# Binding a mixed charged and nonpolar surface on VapC

A binder that covers a nonpolar patch must also deal with the charges around it, since pushing water away from an aspartate or arginine is costly unless a polar partner takes its place. This site on VapC, a tRNA(fMet)-specific endonuclease from Caulobacteraceae, posed that problem, with leucines and alanines lying among acidic and basic side chains on a largely helical surface.

Target sequence: MLDTNVAIHLRDGDAVIDARVDALSPPLLLSIVSRVELEADLGRLDASAGDRRARLNALLDAVPVLPFGSAEAQTYRAIIETCGFSRRKVLDRMIAAQAITAGATLVTRNGDDFRDIPGLKLLEW

Starting minibinder, 82 residues: SAREAFERFAERVLAHVREGRASAREAERAVRALEEQARSRRSRGFVELELGGKVFALLFLGMSREEFREFAEELIRRLRAL

Predicted complex (target, then binder):
């Protein structure tokens, strides 16, 4: 499962990220939280907005998006019980809860945000 | 899957032509140009085409050049049938 930062770089055509993602074993997964953030980014008024829409569509075609439902909410509760609540970390911990619930490894370039979460499998780049 | 991802891209291109936003000939030329671009670049990442002022993209992930060529030729046949 890709974190939001990796998904942004993949959308933007980062050659290092493209090569690393291509080397991963299928299936690749995206969080609905990451999709929400990518959709919000399309609201920026600039010349590249049409290109970002086209690339987001292509990303969503290639990578399934995991929902956030009751099972993920229970996993999120378990994370808070162990780690304590932090408003700053809500989105990252929702993504972590999805990865744990799905039995997926979370791929991130920022392992410091995730290392404290028990039961989370990480691949740090 | 690679086939599913290409099919979604193809449906967007076909819909654009069906709506009269571009001709089938323009779309065929654009798909052939995309095929040549993918072949020459050993492409990973996005490939893009523009039709009637709209940009369409495909993420080239887990797809061989041979698969891409087969899917592109199938799309061209569908465009010609419009």
């Amino acid at each position: 499962m890709l974190d939001t930062n990796v998904a942004i770089h993949l959308r933007d055509g980062d050659a290092v990220i493209d090569a690393r993602v291509d080397a991963l074993s299928p299936p690749l997964l995206l969080s609905i939280v990451s999709r929400v953030e990518l959709e919000a980014d399309l609201g920026r008024l600039d010349a590249s907005a049409g290109d970002r829409r086209a690339r987001l569509n292509a990303l969503l075609d290639a990578v399934p998006v995991l929902p956030f439902g009751s099972a993920e909410a229970q996993t999120y509760r378990a994370i808070i019980e162990t780690c304590g609540f932090s408003r700053r970390k809500v989105l990252d911990r929702m993504i972590a809860a999805q990865a744990i619930t799905a039995g997926a490894t979370l791929v991130t370039r920022n392992g410091d945000d995730f290392r404290d979460i028990p039961g989370l499998k990480l691949l740090e780049w | 899957s690679a086939r599913e991802a290409f099919e979604r891209f193809a449906e967007r291109v076909l819909a654009h032509v069906r709506e009269g936003r571009a001709s089938a000939r323009e779309a065929e030329r654009a798909v052939r140009a995309l095929e040549e671009q993918a072949r020459s670049r050993r492409s990973r990442g996005f490939v893009e085409l523009e039709l009637g002022g709209k940009v369409f993209a495909l993420l080239f992930l887990g797809m061989s050049r041979e698969e891409f060529r087969e899917f592109a030729e199938e799309l061209i046949r569908r465009l010609r049938a419009l």

Every structure and every effect on binding described here was computed, not measured.

## The second strand and the target helix facing it

The predicted outcome for A57L, compared with the starting design, was a large loss of binding. Ala57, on the binder's second strand, had rested against target Ala54 and Arg55, and with leucine there the binder could not be placed reliably. The likely reason was that a methyl group fitted this close approach while a branched side chain did not. The starting design remained the current lead.

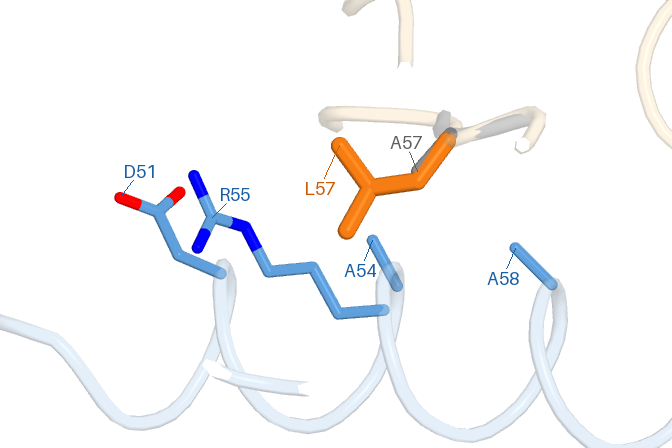
A57L overlaid on the starting pose, with the old side chain in gray, the new one in orange, and target Asp51, Ala54, Arg55 and Ala58 in blue. Here and below, any dashes link polar atoms that lie close in one sampled model; the text follows the consensus of the predictions, so the two can differ.

The verdict on R44K, F56V and A57Q together was sharply reduced predicted binding. In the current lead, binder loop residue Arg44 formed a salt bridge with target Asp22, while Phe56 only grazed target Ala54. The new design had no dependable binding mode. Glutamine may have crowded position 57, though the other replacements could have contributed.

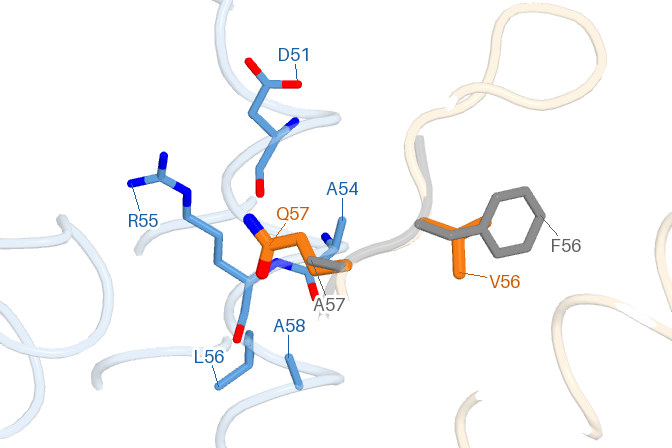
A57Q and F56V overlaid on the starting pose, near target Ala54, Arg55 and Ala58.

Following V55K, the binder was predicted to bind more strongly. Val55, also on the second strand, had touched target Ala54. Lysine instead lay against target Asp51 and formed a salt bridge with it. Its long, positively charged side chain apparently made use of an acid that valine could not pair with. This design became the current lead.

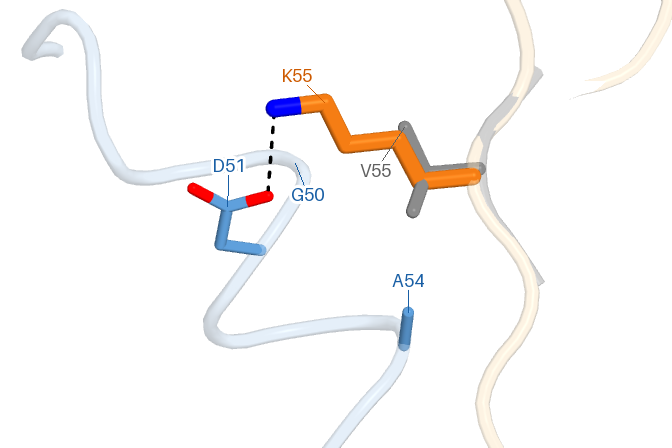
V55K beside target Gly50, Asp51 and Ala54.

Adding A57Y and L61I to the current lead loosened its predicted grip. Binder Tyr57 kept alanine's contacts and added packing and a hydrogen bond with target Asp51, while loop residue 61 moved from target Ala62 to Leu28. Binder Arg8 gained a salt bridge with target Asp61, and binder Leu59 reached target Leu10.

However, binder Lys55 stopped packing against target Asp51, and binder Glu48, though no longer near that acid, lost its salt bridge with target Arg55. The tyrosine ring may have disturbed its charged neighbors, but neither replacement was tested alone. Both were dropped.

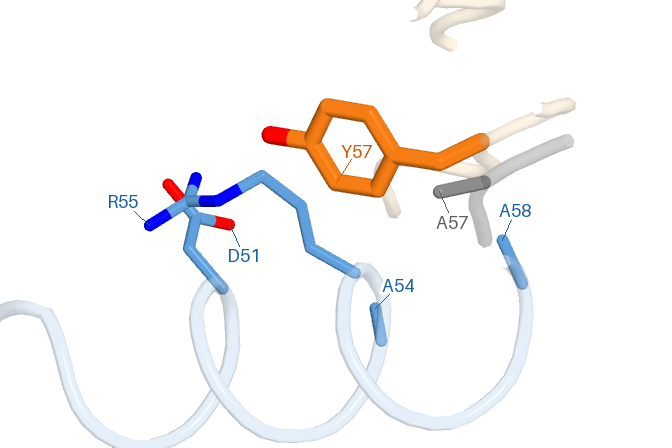
A57Y with target Asp51, Ala54, Arg55 and Ala58.

## The first helix and the interface rim

For R8F, the computed outcome against the current lead was a loss. Arg8, on the binder's first helix, had leaned on target Asp61, and phenylalanine did the same. The contact survived, but a neutral ring was presumably a poorer neighbor for a carboxylate than a positive side chain had been.

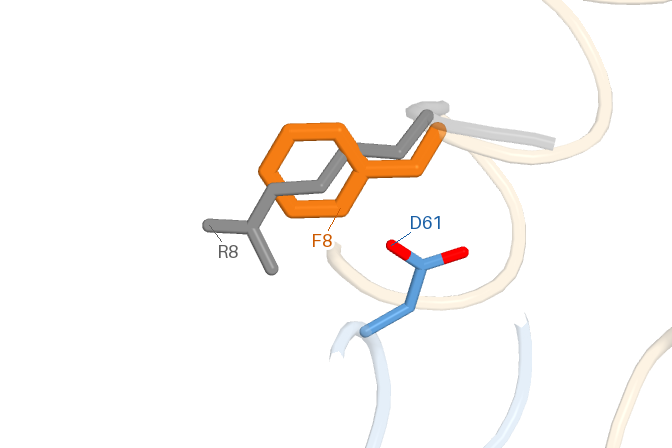
R8F next to target Asp61.

The verdict on F9W, R41I and K54R was reduced binding in the model. Binder position 9, on the first helix, still only brushed target Asp61, and loop position 41 still made no lasting contact. On the second strand, Arg54 kept a positive charge near target Arg53, as lysine had. Binder Glu48 no longer sat close to target Asp51, which should if anything have helped, so the contacts did not explain the decline.

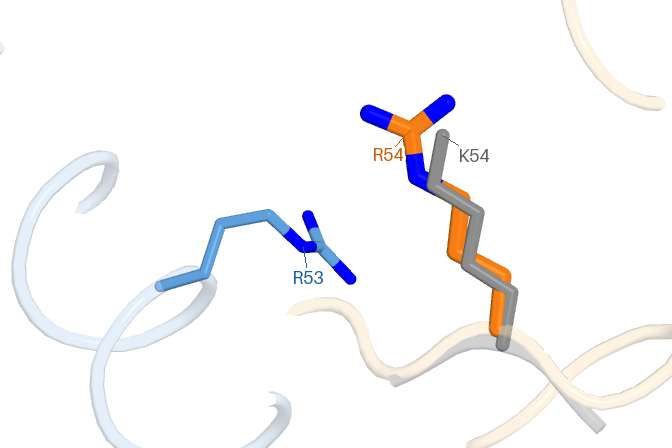
K54R next to target Arg53.

## The strands over the central patch

Following R12S and F46E, the binder was expected to bind far more weakly than the current lead. Binder Arg12, on the first helix, had touched target Asn57 and paired with Asp61. Phe46, on the binder's first strand, had nestled against target Arg11, Arg55 and Ala58. With both a salt bridge and an aromatic ring removed, no convincing complex emerged, and the blame could not be divided.

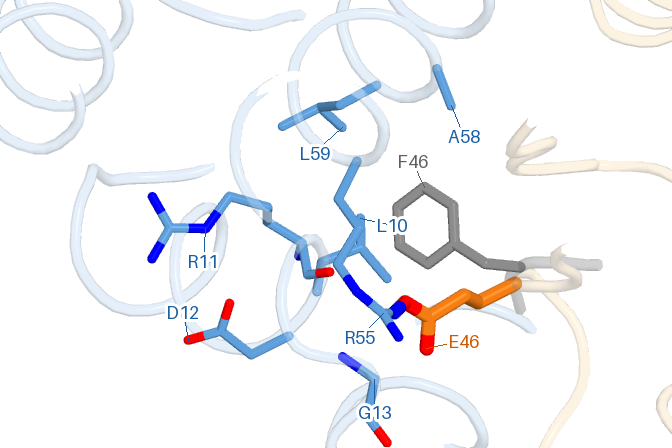
F46E among target Leu10, Arg11, Arg55, Ala58 and Leu59.

Grafting F46D, L59I and L61I onto the current lead greatly loosened its modelled grip and left its placement uncertain. Binder Leu59, on the second strand, had covered target Ala58, Leu59 and Ala62, and binder Leu61 had also met Ala62. The isoleucines changed shape while staying nonpolar, whereas aspartate swapped a broad ring for a short acid. That made F46D the main suspect, without proving it.

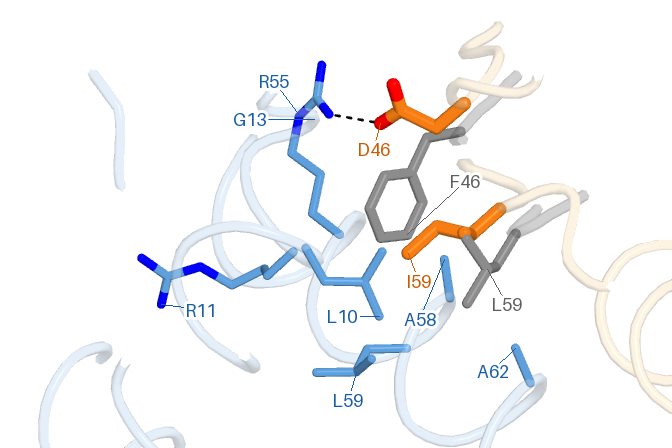
L59I and F46D near target Leu10, Arg11, Arg55, Ala58, Leu59 and Ala62.

The predicted result of F56L with L59M, relative to the current lead, was a loss. Binder Leu56 skimmed target Ala54 as phenylalanine had, and Met59 kept leucine's partners while adding target Leu10. Binder Lys55 gained contact with target Ala54, and Glu48 was no longer close to target Asp51. None of this accounted for the setback. Phe56 may have supported the binder's own fold.

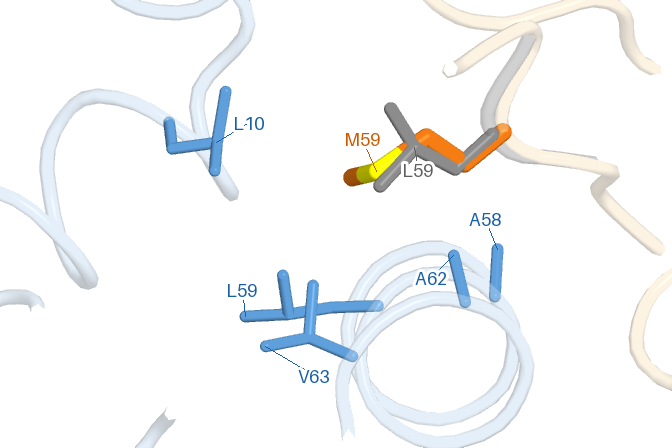
L59M with target Leu10, Ala58, Leu59, Ala62 and Val63.

The verdict on F46E alone was much weaker predicted binding, with no trustworthy bound structure. This design isolated the value of binder Phe46. An acid might seem a natural partner for target Arg11 and Arg55, but arginines also offer hydrocarbon stems and flat faces. Together with target Ala58, they probably formed a recess suited to a ring, where shielding glutamate from water cost too much.

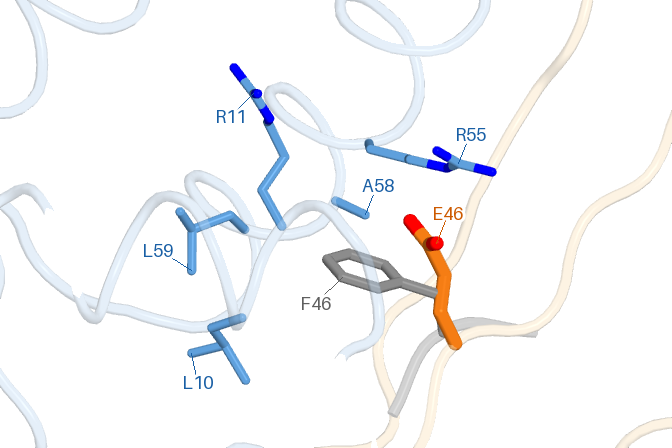
F46E with target Leu10, Arg11, Arg55, Ala58 and Leu59.

Following F46K and L58A, computed binding was far weaker than for the current lead, and the binder found no well-defined position. Lysine would have brought a positive charge toward the target arginines that flanked Phe46. Binder Leu58, on the second strand, had made only glancing contact with target Ala58, though shortening it might have harmed the binder's internal packing.

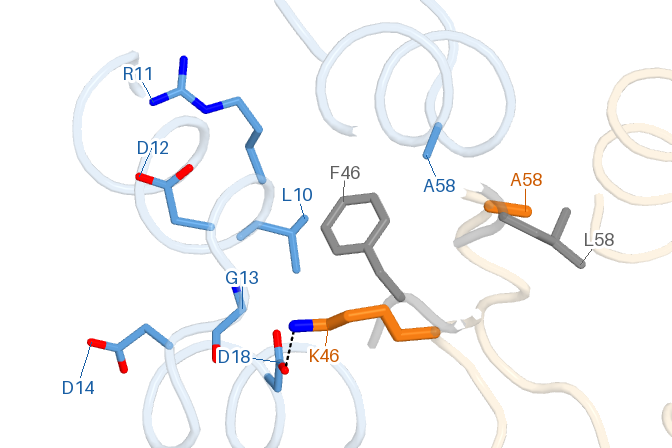
F46K and L58A near target Leu10, Arg11, Asp18 and Ala58.

Introducing R12N and F46V severely weakened the current lead's predicted hold, again without a reliable complex. Valine was nonpolar but probably too small to span the surface that Phe46 had covered, and asparagine could not reproduce the salt bridge from binder Arg12 to target Asp61. Either could have mattered. The current lead still carried only V55K.

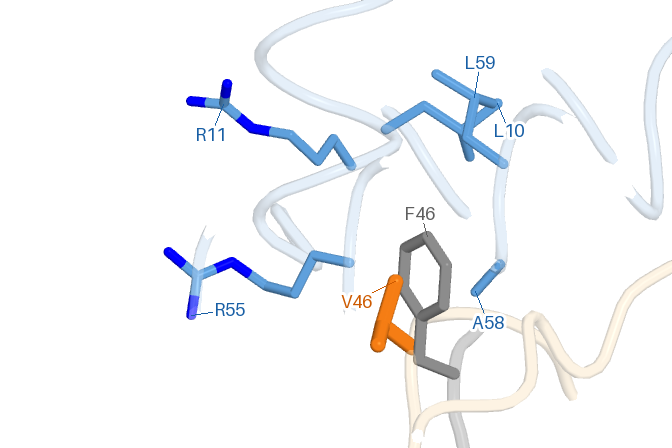
F46V among target Leu10, Arg11, Arg55, Ala58 and Leu59.

## The loops and their adjoining strands

The predicted outcome for E48D with G62K, compared with the current lead, was a gain. On the binder's first strand, the shorter Asp48 kept the salt bridge to target Arg55 without sitting close to the like charge of target Asp51. In the loop, Gly62 had made no consistent contact. Lys62 lay against target Asp22, hydrogen-bonded to it through its own backbone, and also bonded to the backbone of target Asp22 and Leu24. Binder Leu61 came to rest on Asp22 as well.

Less repulsion and a better-anchored loop were both plausible causes. The two replacements were carried forward together.

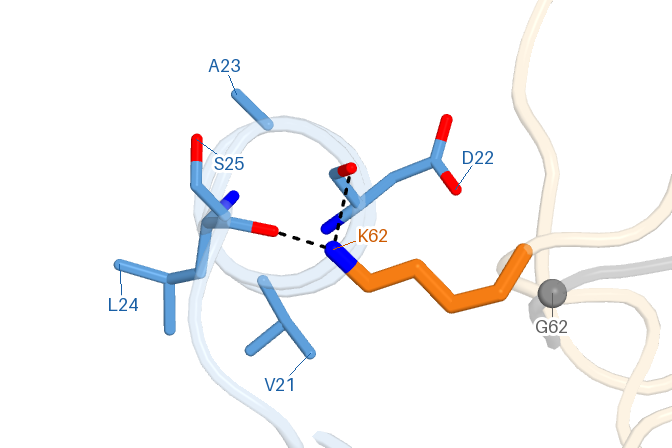
G62K beside target Val21, Asp22, Ala23, Leu24 and Ser25.

The verdict on L59M, F60V and L61I was improved predicted binding. Binder Met59 kept contact with target Leu59 and Ala62 and extended to Val63. Ile61 added target Leu10 and Val21 to the existing contact with Asp22, while loop position 60 had no persistent target partner before or after. Binder Arg44 lost its packing and salt bridge with target Asp22, but the backbone of Gly45 gained a hydrogen bond to target Asp18.

Broader nonpolar coverage may have driven the gain, and this design became the current lead. L59M and L61I had each appeared in losing designs, so either their companions had caused those losses or their value depended on the surrounding sequence.

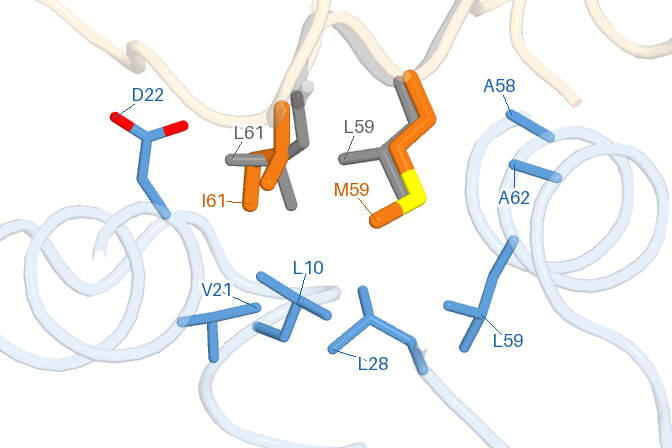
L59M and L61I with target Leu10, Val21, Asp22, Leu59 and Ala62.

Following G45M, the binder was predicted to bind about as strongly as before. Methionine in this loop packed against target Leu10, Asp18 and Val21, but glycine's backbone hydrogen bond to Asp18 disappeared, as did the one from binder Lys62 to target Asp22. The new packing seemed to offset the lost bonds and no more, so the current lead kept Gly45.

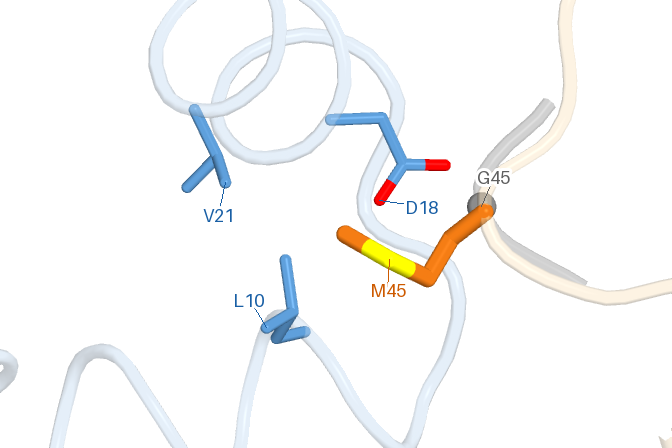
G45M beside target Leu10, Asp18 and Val21.

## Charged residues across the site

Grafting R8P, F46R and I61V onto the current lead greatly loosened its predicted grip. Phe46 had touched target Leu10, Arg11, Arg55 and Ala58, whereas binder Arg46 met only Arg55, setting like charges together. Pro8 still touched target Asp61 but may have distorted the binder's first helix, and Val61 exchanged target Leu10 for Asp18.

Binder Asp48 also lost its salt bridge, and Ala5 and Lys55 lost packing with target Asp61 and Gly50 respectively, although Met59 gained target Leu10 and Ala58. The result fitted the other designs lacking Phe46, without isolating that cause.

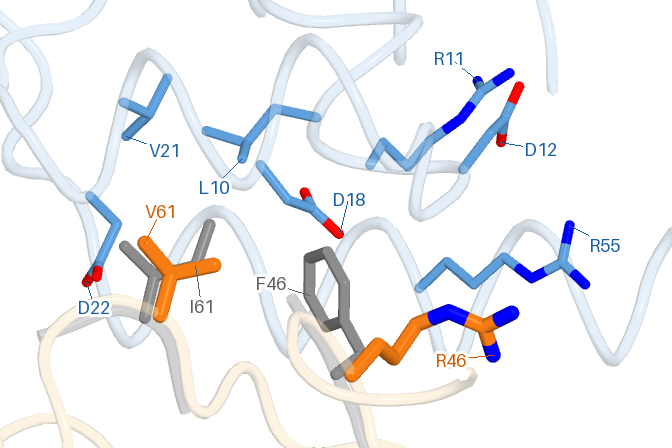
F46R and I61V near target Leu10, Arg11, Asp18, Val21, Asp22 and Arg55.

For R12E, K55E and R78E, the computed outcome against the current lead was a large loss. Binder Arg12 and Lys55 had formed salt bridges with target Asp61 and Asp51 respectively, and each glutamate now placed acid beside acid. Glu55 still packed against target Gly50 and Asp51, while binder Ala5 lost touch with Asp61. Position 78, on the third helix, had no stable target contact in either form, so the reversals at 12 and 55 were the likelier causes.

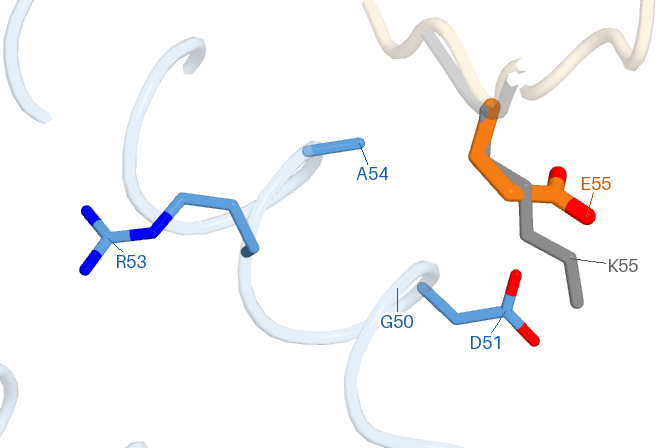
K55E with target Gly50, Asp51, Arg53 and Ala54.

## The whole interface

The best design overall carried E48D, V55K, L59M, F60V, L61I and G62K. Its predicted binding was far better than that of the starting design, and its interface was modelled with confidence.

Final sequence: SAREAFERFAERVLAHVREGRASAREAERAVRALEEQARSRRSRGFVDLELGGKKFALMVIKMSREEFREFAEELIRRLRAL

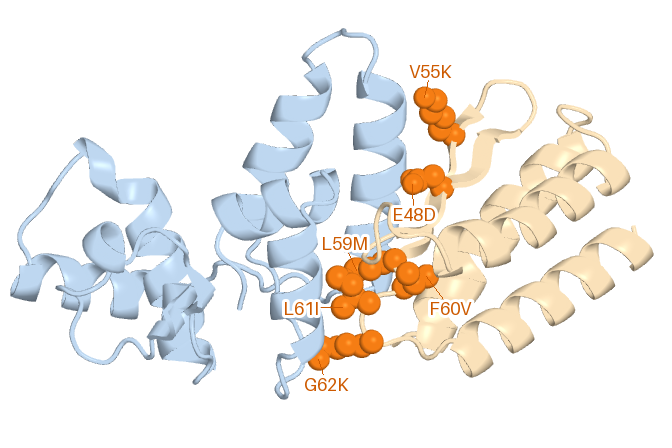
The final complex, with the target in pale blue, the binder in pale orange, and side chains that differ from the start as orange spheres.

At the center, the predictions favored phenylalanine at binder position 46, against target Leu10, Arg11, Arg55 and Ala58, and a small alanine at 57, against target Ala54 and Arg55. Around these they favored complementary charges: binder Arg8 and Arg12 by target Asp61, binder Lys55 by target Asp51, and a short acid at 48 by target Arg55.

Toward the loops, the preferred combination put nonpolar Met59 over target Leu59, Ala62 and Val63, Ile61 over target Leu10 and Val21, and Lys62 within hydrogen-bonding reach of target Asp22 and Leu24, though none of these was tested alone. Extra bulk at 45 brought no predicted benefit. The changes to avoid, by these predictions, were removing the ring at 46, enlarging residue 57, and neutralizing or reversing the positive side chains facing target Asp51 and Asp61.